# A minibinder against carbon monoxide dehydrogenase subunit G

This site on carbon monoxide dehydrogenase subunit G, from Pseudomonadota, posed a problem of mixed chemistry. Leucines, a valine and a proline offered nonpolar surface, but they lay among lysines and arginines, whose long, charged side chains are flexible and costly to take out of water. A binder had to accommodate both kinds of residue across a surface built from helix, strand and loop.

Target sequence: MELSDEIRISAPKDVVYAALNNPEVLQKCIPGCEELIKHSDAELEAKVVLKVGPVKARFNGDVQLDTAGAPDQFSLTGKGNGGAAGHAKGGADVTLTADGDETILRYEAKAQIGGKLAQLGSRLIQSTAKKLAAKFFKSFADVMAEDGVA

Starting design, a minibinder of 93 residues: QYNFTAEETAEAQDAIVELFGDEEFAPDLEEGTEEERQEDLRELQRRFRRLVRRLRRRGISPRVILLFRILLGAILRANFGLNDREIRRFLYN

Predicted starting complex, target first:
Amino acid sequence: MELSDEIRISAPKDVVYAALNNPEVLQKCIPGCEELIKHSDAELEAKVVLKVGPVKARFNGDVQLDTAGAPDQFSLTGKGNGGAAGHAKGGADVTLTADGDETILRYEAKAQIGGKLAQLGSRLIQSTAKKLAAKFFKSFADVMAEDGVA
Amino acid sequence: QYNFTAEETAEAQDAIVELFGDEEFAPDLEEGTEEERQEDLRELQRRFRRLVRRLRRRGISPRVILLFRILLGAILRANFGLNDREIRRFLYN
Repeated sequence: MELSDEIRISAPKDVVYAALNNPEVLQKCIPGCEELIKHSDAELEAKVVLKVGPVKARFNGDVQLDTAGAPDQFSLTGKGNGGAAGHAKGGADVTLTADGDETILRYEAKAQIGGKLAQLGSRLIQSTAKKLAAKFFKSFADVMAEDGVA
Repeated sequence: QYNFTAEETAEAQDAIVELFGDEEFAPDLEEGTEEERQEDLRELQRRFRRLVRRLRRRGISPRVILLFRILLGAILRANFGLNDREIRRFLYN
């Protein structure tokens, strides 16, 4: 599974970068996220409940961050274990570019999906991934628009 | 052995997406009671039957509909725990 997109965010690059590295913001924006723990600057752990077609999957995920290119880019790699429902592993590269008072976010993501989830077929998995990314960025945009909330 | 084309496979997978695309129908067959599980399977079967009728009206070939049944059967076995007899009854009754 591969997914890429370019998203315009109505906030300055430094604000966007800070929000993308804020576990409270991420927990609000990640669909189905029940728990998100930042163990260090480079390590996160998550519990996420997702529905992919007929499959309800409860994933425990580990994510490693590479922030050497901050605040212009960062990479993540991760794996999720959903038990009998399946497993996933992959990563993403994220680039932030300032455009006046706004930010252009570009990402490229790849993942390998296994187990019962793989039986659903590539089109449903891809459709679901696109929907999850769209939900994340809609929630993220809403958070960025909440000026003065602190 | 069926030799389905890439186009036929894509059309059948699109039918799978259409069947499961209704966010309001969200079966949970691993955590529900047996009664809830059976009701969810009956609703899925009703949706499946309606979708087959729609595909036929759209002129979707019998080969694509056959492949759609095969794909759904694999999902029913892997994710819903149905055996071969139950799958045949689901798909063809």

Every structure and outcome here was computed rather than measured, with the effect of each substitution deduced from a model's assessment of the predicted interface.

In the starting model, the binder's helix 1 lay against target Arg123 and Leu124 and reached the target loop at Gly53 and Pro54. An acidic binder loop followed, running past target Lys51, Lys56 and Arg58. The binder's helix 3 met target Pro54 and Val55, along with Lys116, Gln119 and Leu120. Each step altered the running best, initially the starting design, and was judged against it.

## Helices 1 and 3 at the target's helical surface

The first step, Gln13→His in binder helix 1, was predicted to destabilize the complex severely. The glutamine had rested against target Arg123, whereas the histidine variant could not be placed on the target with confidence. A rigid ring may be unable to reproduce the reach and hydrogen-bonding geometry of a flexible amide, though there were no reliable new contacts to confirm this. Gln13 was kept.

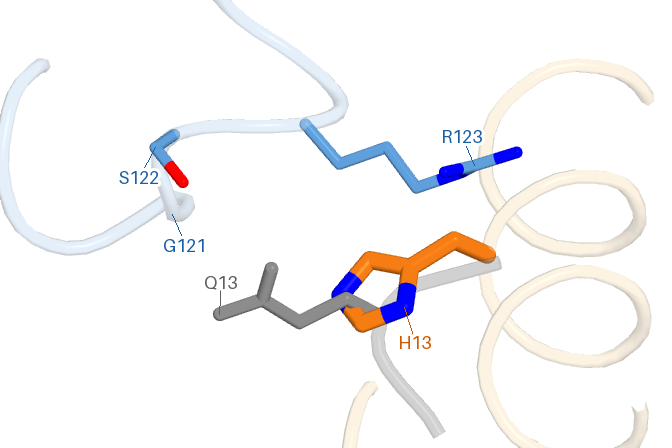
Binder Gln13→His is shown beside target Gly121, Ser122 and Arg123, with the old side chain gray, the new one orange and the target residues blue. Throughout, dashed lines are the polar contacts of just the one model drawn; the text follows the consensus of the predictions, so the two can differ.

One position along, Asp14→Gly was expected to reduce affinity. The binder's aspartate had touched target Arg123 and formed a salt bridge with it, and the variant gave no dependable binding arrangement. Glycine removes the negative charge and also makes a helix more costly to fold, so either effect could have contributed. The starting design remained the running best.

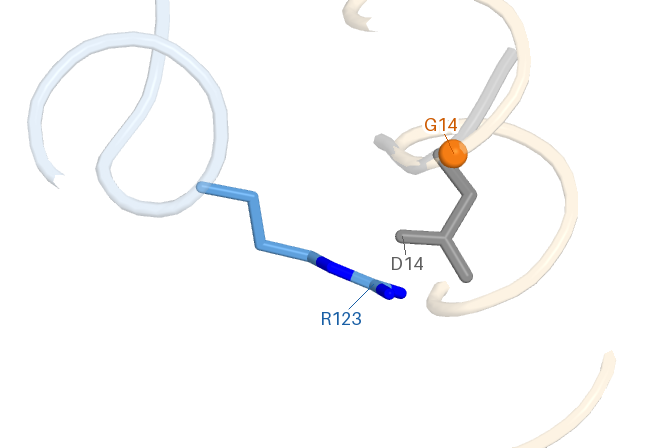
Binder Asp14→Gly is shown with target Arg123.

In binder helix 3, Asn79→Phe was predicted to stabilize the complex greatly. The asparagine had contacted target Val55 and Lys116, and the phenylalanine kept both while extending to Leu120. An aromatic ring probably suited these nonpolar neighbors, including the hydrocarbon stem of the lysine, better than a small polar amide did. Elsewhere, binder Gln13 gained a hydrogen bond to the backbone of target Arg123, and binder Ala78 lost its contact with target Gln119. The Phe79 design became the running best.

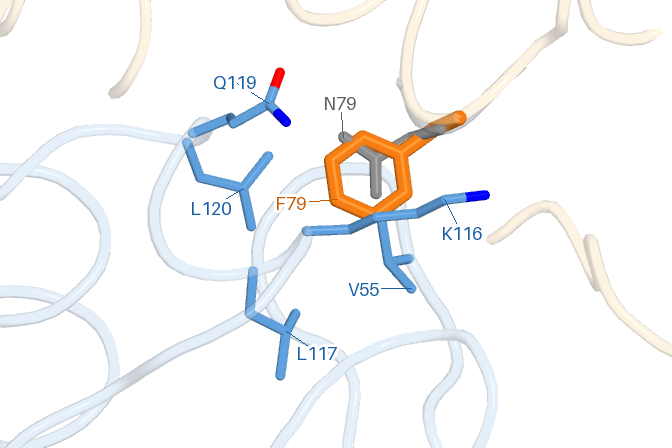
Binder Asn79→Phe is shown among target Val55, Lys116, Leu117, Gln119 and Leu120.

Back in helix 1, Gln13→Phe was expected to reduce affinity sharply. In the running best, binder Gln13 lay against target Gly121 and Arg123 and made hydrogen bonds to Ser122 and the Arg123 backbone. With phenylalanine, the binder's position became uncertain. This side chain cannot make those hydrogen bonds, and since the polar histidine had also fared badly, the position appeared to depend on glutamine's shape as well as its polarity. The substitution was dropped.

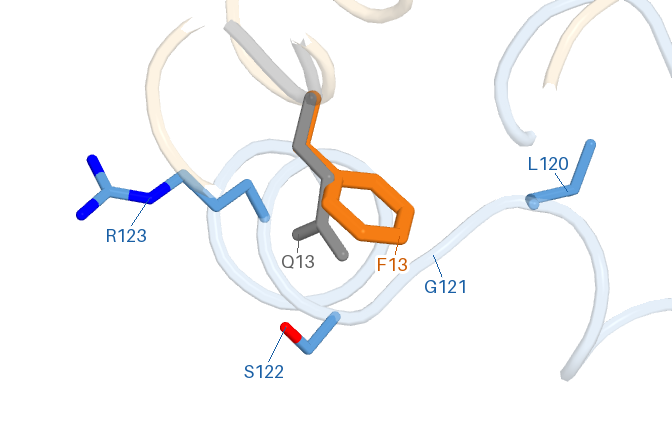
The Gln13→Phe variant is laid onto the earlier design's pose, beside target Leu120, Gly121, Ser122 and Arg123.

## Charged partners and the surface around target Pro54

The paired substitution Asp14→Glu + Glu30→Trp was predicted to destabilize the complex. In binder helix 1, Glu14 preserved both the contact and the salt bridge with target Arg123. In the binder loop, Glu30 had only grazed target Arg58, while Trp30 lay against target Lys56 and hydrogen-bonded to its backbone.

These contacts did not explain the decline. The longer acid may have fitted less comfortably, or losing a negative charge near a basic surface may have been costly, but the two substitutions were not tested apart. Neither was carried forward.

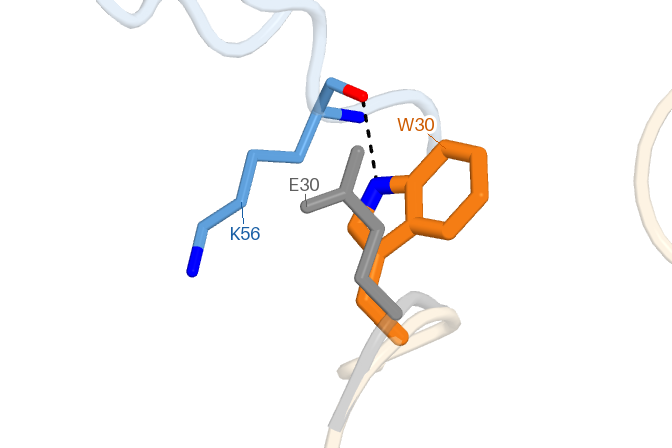
Binder Glu30→Trp is shown with target Lys56, with the old binder laid onto the new pose.

Phe20→Arg, in binder helix 1, was expected to reduce affinity by a wide margin. The phenylalanine had covered target Gly53 and Pro54, and no trustworthy placement emerged for the variant. Glycine and proline offer a surface well suited to a flat aromatic ring. Arginine probably gave up that fit while bringing a positive charge to a site already rich in them, and Phe20 stayed.

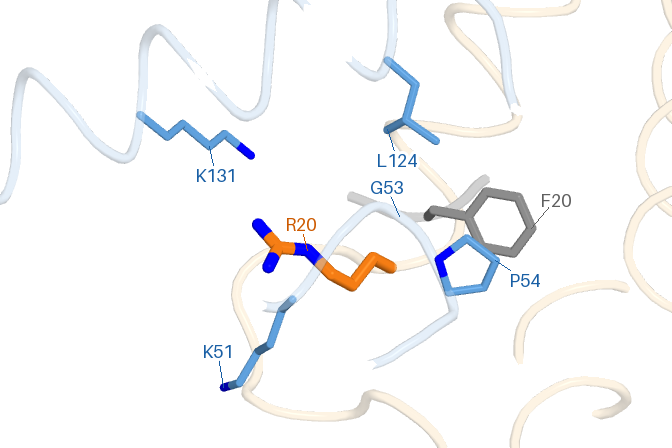
Binder Phe20→Arg is shown with target Lys51, Gly53, Pro54, Leu124 and Lys131.

The next step, Glu31→Asp + Asp40→Tyr, was predicted to stabilize the complex strongly. In the binder loop, the shorter Asp31 retained the salt bridge that glutamate had made with target Arg58. In binder helix 2, Asp40 had made no consistent contact with the target, but Tyr40 reached Pro54. The binder loop also engaged more closely: Glu23 met target Lys51, Ala26 met target Val55, and Leu29 formed a main-chain hydrogen bond with the backbone of target Lys56.

Another aromatic ring against the proline was a plausible source of the gain, but so was a better-seated loop, and the credit could not be assigned to either substitution alone. Both entered the running best.

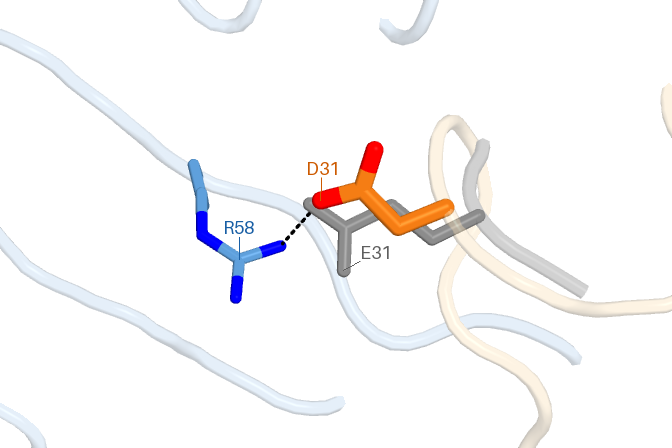
Binder Glu31→Asp is shown with target Arg58.

## Helix positions facing target Gln119, Leu120 and Arg123

Ala74→Ser, in binder helix 3, left the predicted stability of the complex about the same. Alanine and serine each only brushed target Gln119, so the added hydroxyl apparently found little to do at this margin of the interface. The running best kept its alanine.

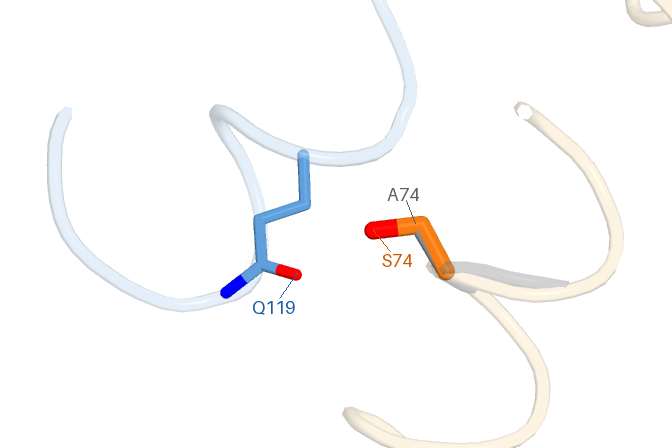
Binder Ala74→Ser is shown beside target Gln119.

A large destabilization was predicted for Asp14→Pro. The binder's salt bridge to target Arg123 disappeared, and the proline made no lasting contact of its own. Binder Gln13 also lost a hydrogen bond to the backbone of target Ser122. Farther away, binder Glu23 and Ala26 lost their respective contacts with target Lys51 and Val55, although Glu23 gained a salt bridge to target Lys135.

Proline lacks the backbone amide hydrogen that a helix uses, so it may have distorted helix 1 as well as removing the charge. Like glycine earlier, it could not separate the value of the salt bridge from that of a sound helix. Asp14 was retained.

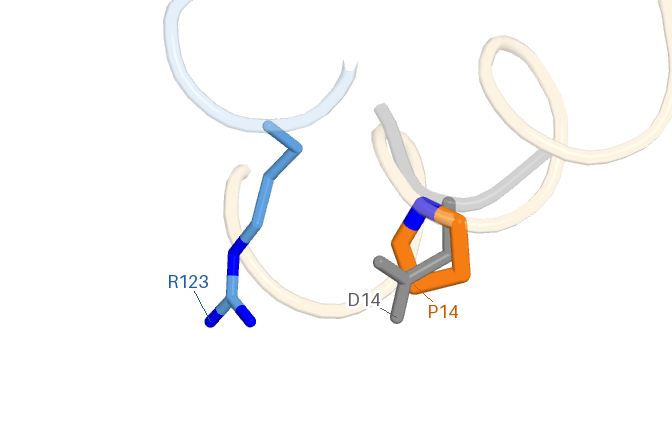
Binder Asp14→Pro is shown with target Arg123.

With Ile75→Val in binder helix 3, affinity was expected to be essentially unchanged. Both side chains contacted target Pro54 and Leu120. Valine is one carbon smaller but similarly branched and nonpolar, which seemed sufficient here. As it offered no clear advantage, Ile75 remained.

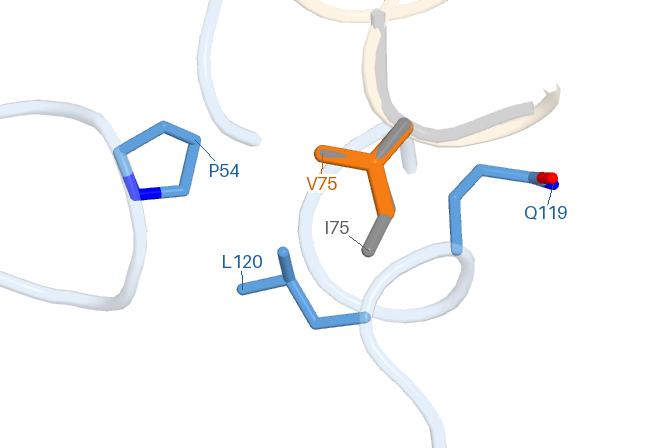
Binder Ile75→Val is shown with target Pro54, Gln119 and Leu120.

## The binder loop along the target strand

Pro27→Tyr was expected to enhance affinity. Binder Pro27 had shared a backbone hydrogen bond with target Lys56, and Tyr27 kept it while adding another to the backbone of target Pro54. Replacing proline frees a main-chain amide to donate a hydrogen bond, so the benefit may have come more from the backbone than from the tyrosine ring. No other replacement tested that idea.

The surrounding contacts shifted too. Binder Glu30 settled against target Arg58, binder Tyr40 hydrogen-bonded to the backbone of target Pro54, and binder Phe79 reached target Leu117. In exchange, binder Phe20 lost contact with target Leu124, binder Gly21 lost its backbone hydrogen bond to target Lys131, and binder Glu23 drew back from target Lys51. Tyr27 was carried forward in the running best.

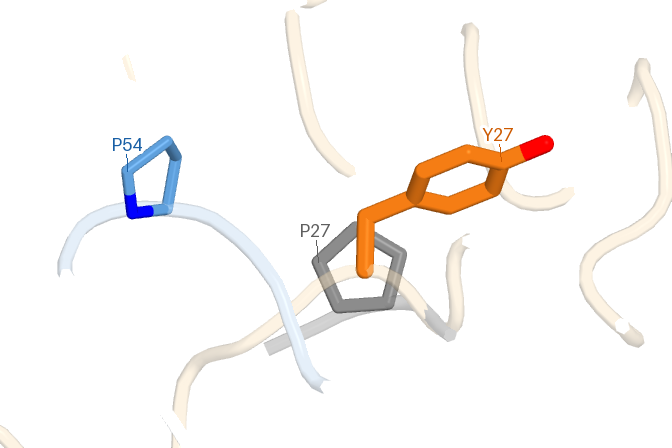
Binder Pro27→Tyr is shown beside target Pro54.

In the same loop, Glu23→Gln made no appreciable difference to predicted affinity. The binder's glutamate had made only glancing contact with target Lys51, Lys131 and Lys135, whereas the glutamine rested against Lys51. Although the charge sat near several lysines, it had no firm partner in this design, which may explain why it was dispensable. The running best was left unchanged.

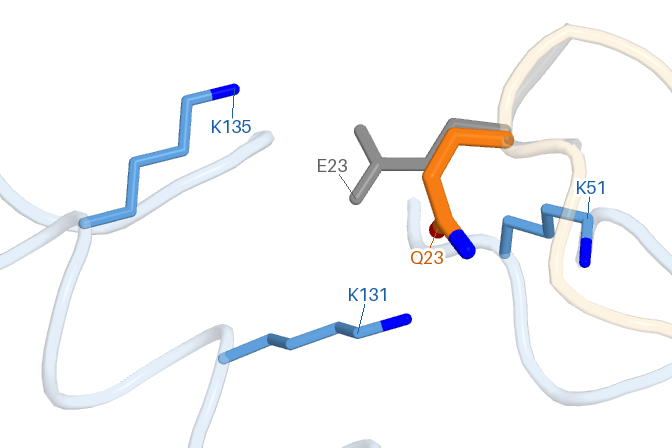
Binder Glu23→Gln is shown with target Lys51, Lys131 and Lys135.

## The target surface from Lys116 to Arg123

Ala74→Arg was predicted neither to stabilize nor to destabilize the complex noticeably. Despite its length and charge, the binder's arginine merely skimmed target Gln119, as alanine had. Together with the serine result, this suggested that side chains at position 74 could extend into solvent. Alanine was again retained.

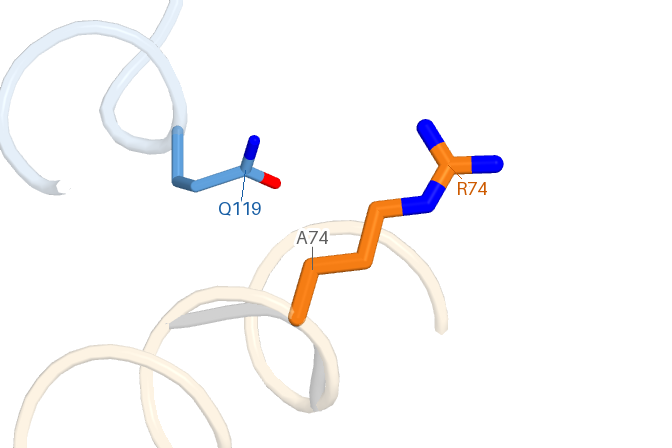
Binder Ala74→Arg is shown beside target Gln119.

Also in helix 3, Ala78→Gly + Phe79→Leu was expected to reduce affinity. Binder Gly78 preserved the backbone hydrogen bond to target Lys116 but lost alanine's close fit against Lys116 and Gln119. Binder Leu79 still touched target Lys116 and Leu120, but no longer reached Pro54, Val55 or Leu117. Both residues were smaller than those they replaced, so thinner nonpolar coverage was a likely cause, perhaps compounded by glycine loosening the helix. Their separate shares were unknown, and the pair was set aside.

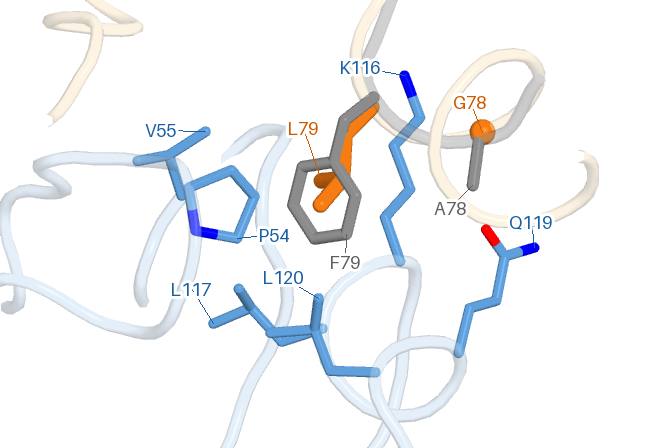
Binder Ala78→Gly + Phe79→Leu is shown among target Pro54, Val55, Lys116, Leu117, Gln119 and Leu120.

For Ala10→Glu in binder helix 1, the predicted stability stayed roughly level. Alanine had scarcely reached target Arg123, while glutamate lay against it and formed a salt bridge. That arginine already had a partner in binder Asp14, and a further ion pair may have repaid little more than the cost of ordering and desolvating the glutamate. The substitution was not adopted.

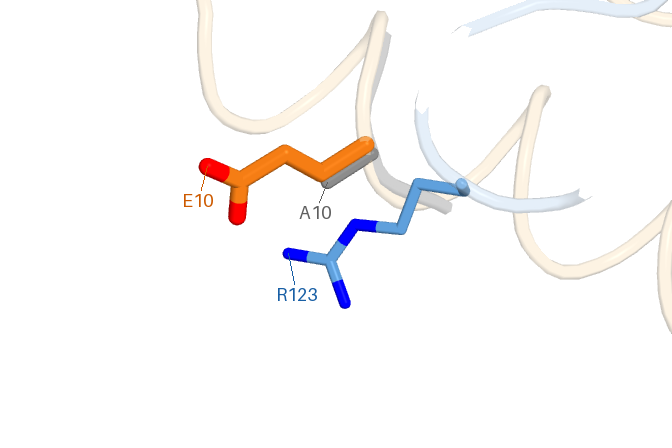
Binder Ala10→Glu is shown with target Arg123.

## The interface as a whole

The best design of the series carried Asn79→Phe + Glu31→Asp + Asp40→Tyr + Pro27→Tyr. It was predicted to form a far more stable complex than the starting design, and its interface was modelled with confidence.

Its sequence: QYNFTAEETAEAQDAIVELFGDEEFAYDLEDGTEEERQEYLRELQRRFRRLVRRLRRRGISPRVILLFRILLGAILRAFFGLNDREIRRFLYN

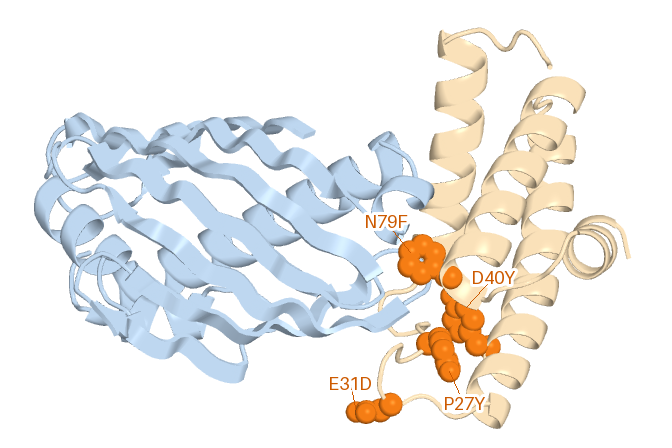
The whole final complex is shown with the target pale blue, the binder pale orange and the side chains that differ from the start as orange spheres.

The predictions favored a binder that covered the target's nonpolar patch with aromatic rings. Phenylalanine at binder position 79 spanned target Pro54, Val55, Lys116, Leu117 and Leu120, and gave the clearest gain from a single substitution. Binder Phe20, Tyr40 and Phe80 also gathered around target Pro54, although Tyr40 was tested only in a pair and Phe80 was never varied. Either isoleucine or valine served at binder position 75.

Around that patch, the favored polar contacts were specific. Binder Gln13 hydrogen-bonded to target Ser122 and the Arg123 backbone, and binder Asp14 paired with the Arg123 side chain. In the binder loop, Tyr27 and Leu29 made backbone hydrogen bonds to the target, while the acids at positions 28, 30 and 31 formed salt bridges with target Arg58, and Asp28 with Lys56 as well. Binder positions 10, 23 and 74 tolerated the substitutions tried without benefiting from them.

The predictions argued against histidine or phenylalanine at binder position 13, glycine or proline at 14, and arginine at 20, as well as combining Glu14 with Trp30 or shrinking positions 78 and 79 together. Overall, they favored aromatic side chains at the center, glutamine and aspartate on an intact helix beside target Arg123, and an acidic loop whose backbone was free to pair with the target's.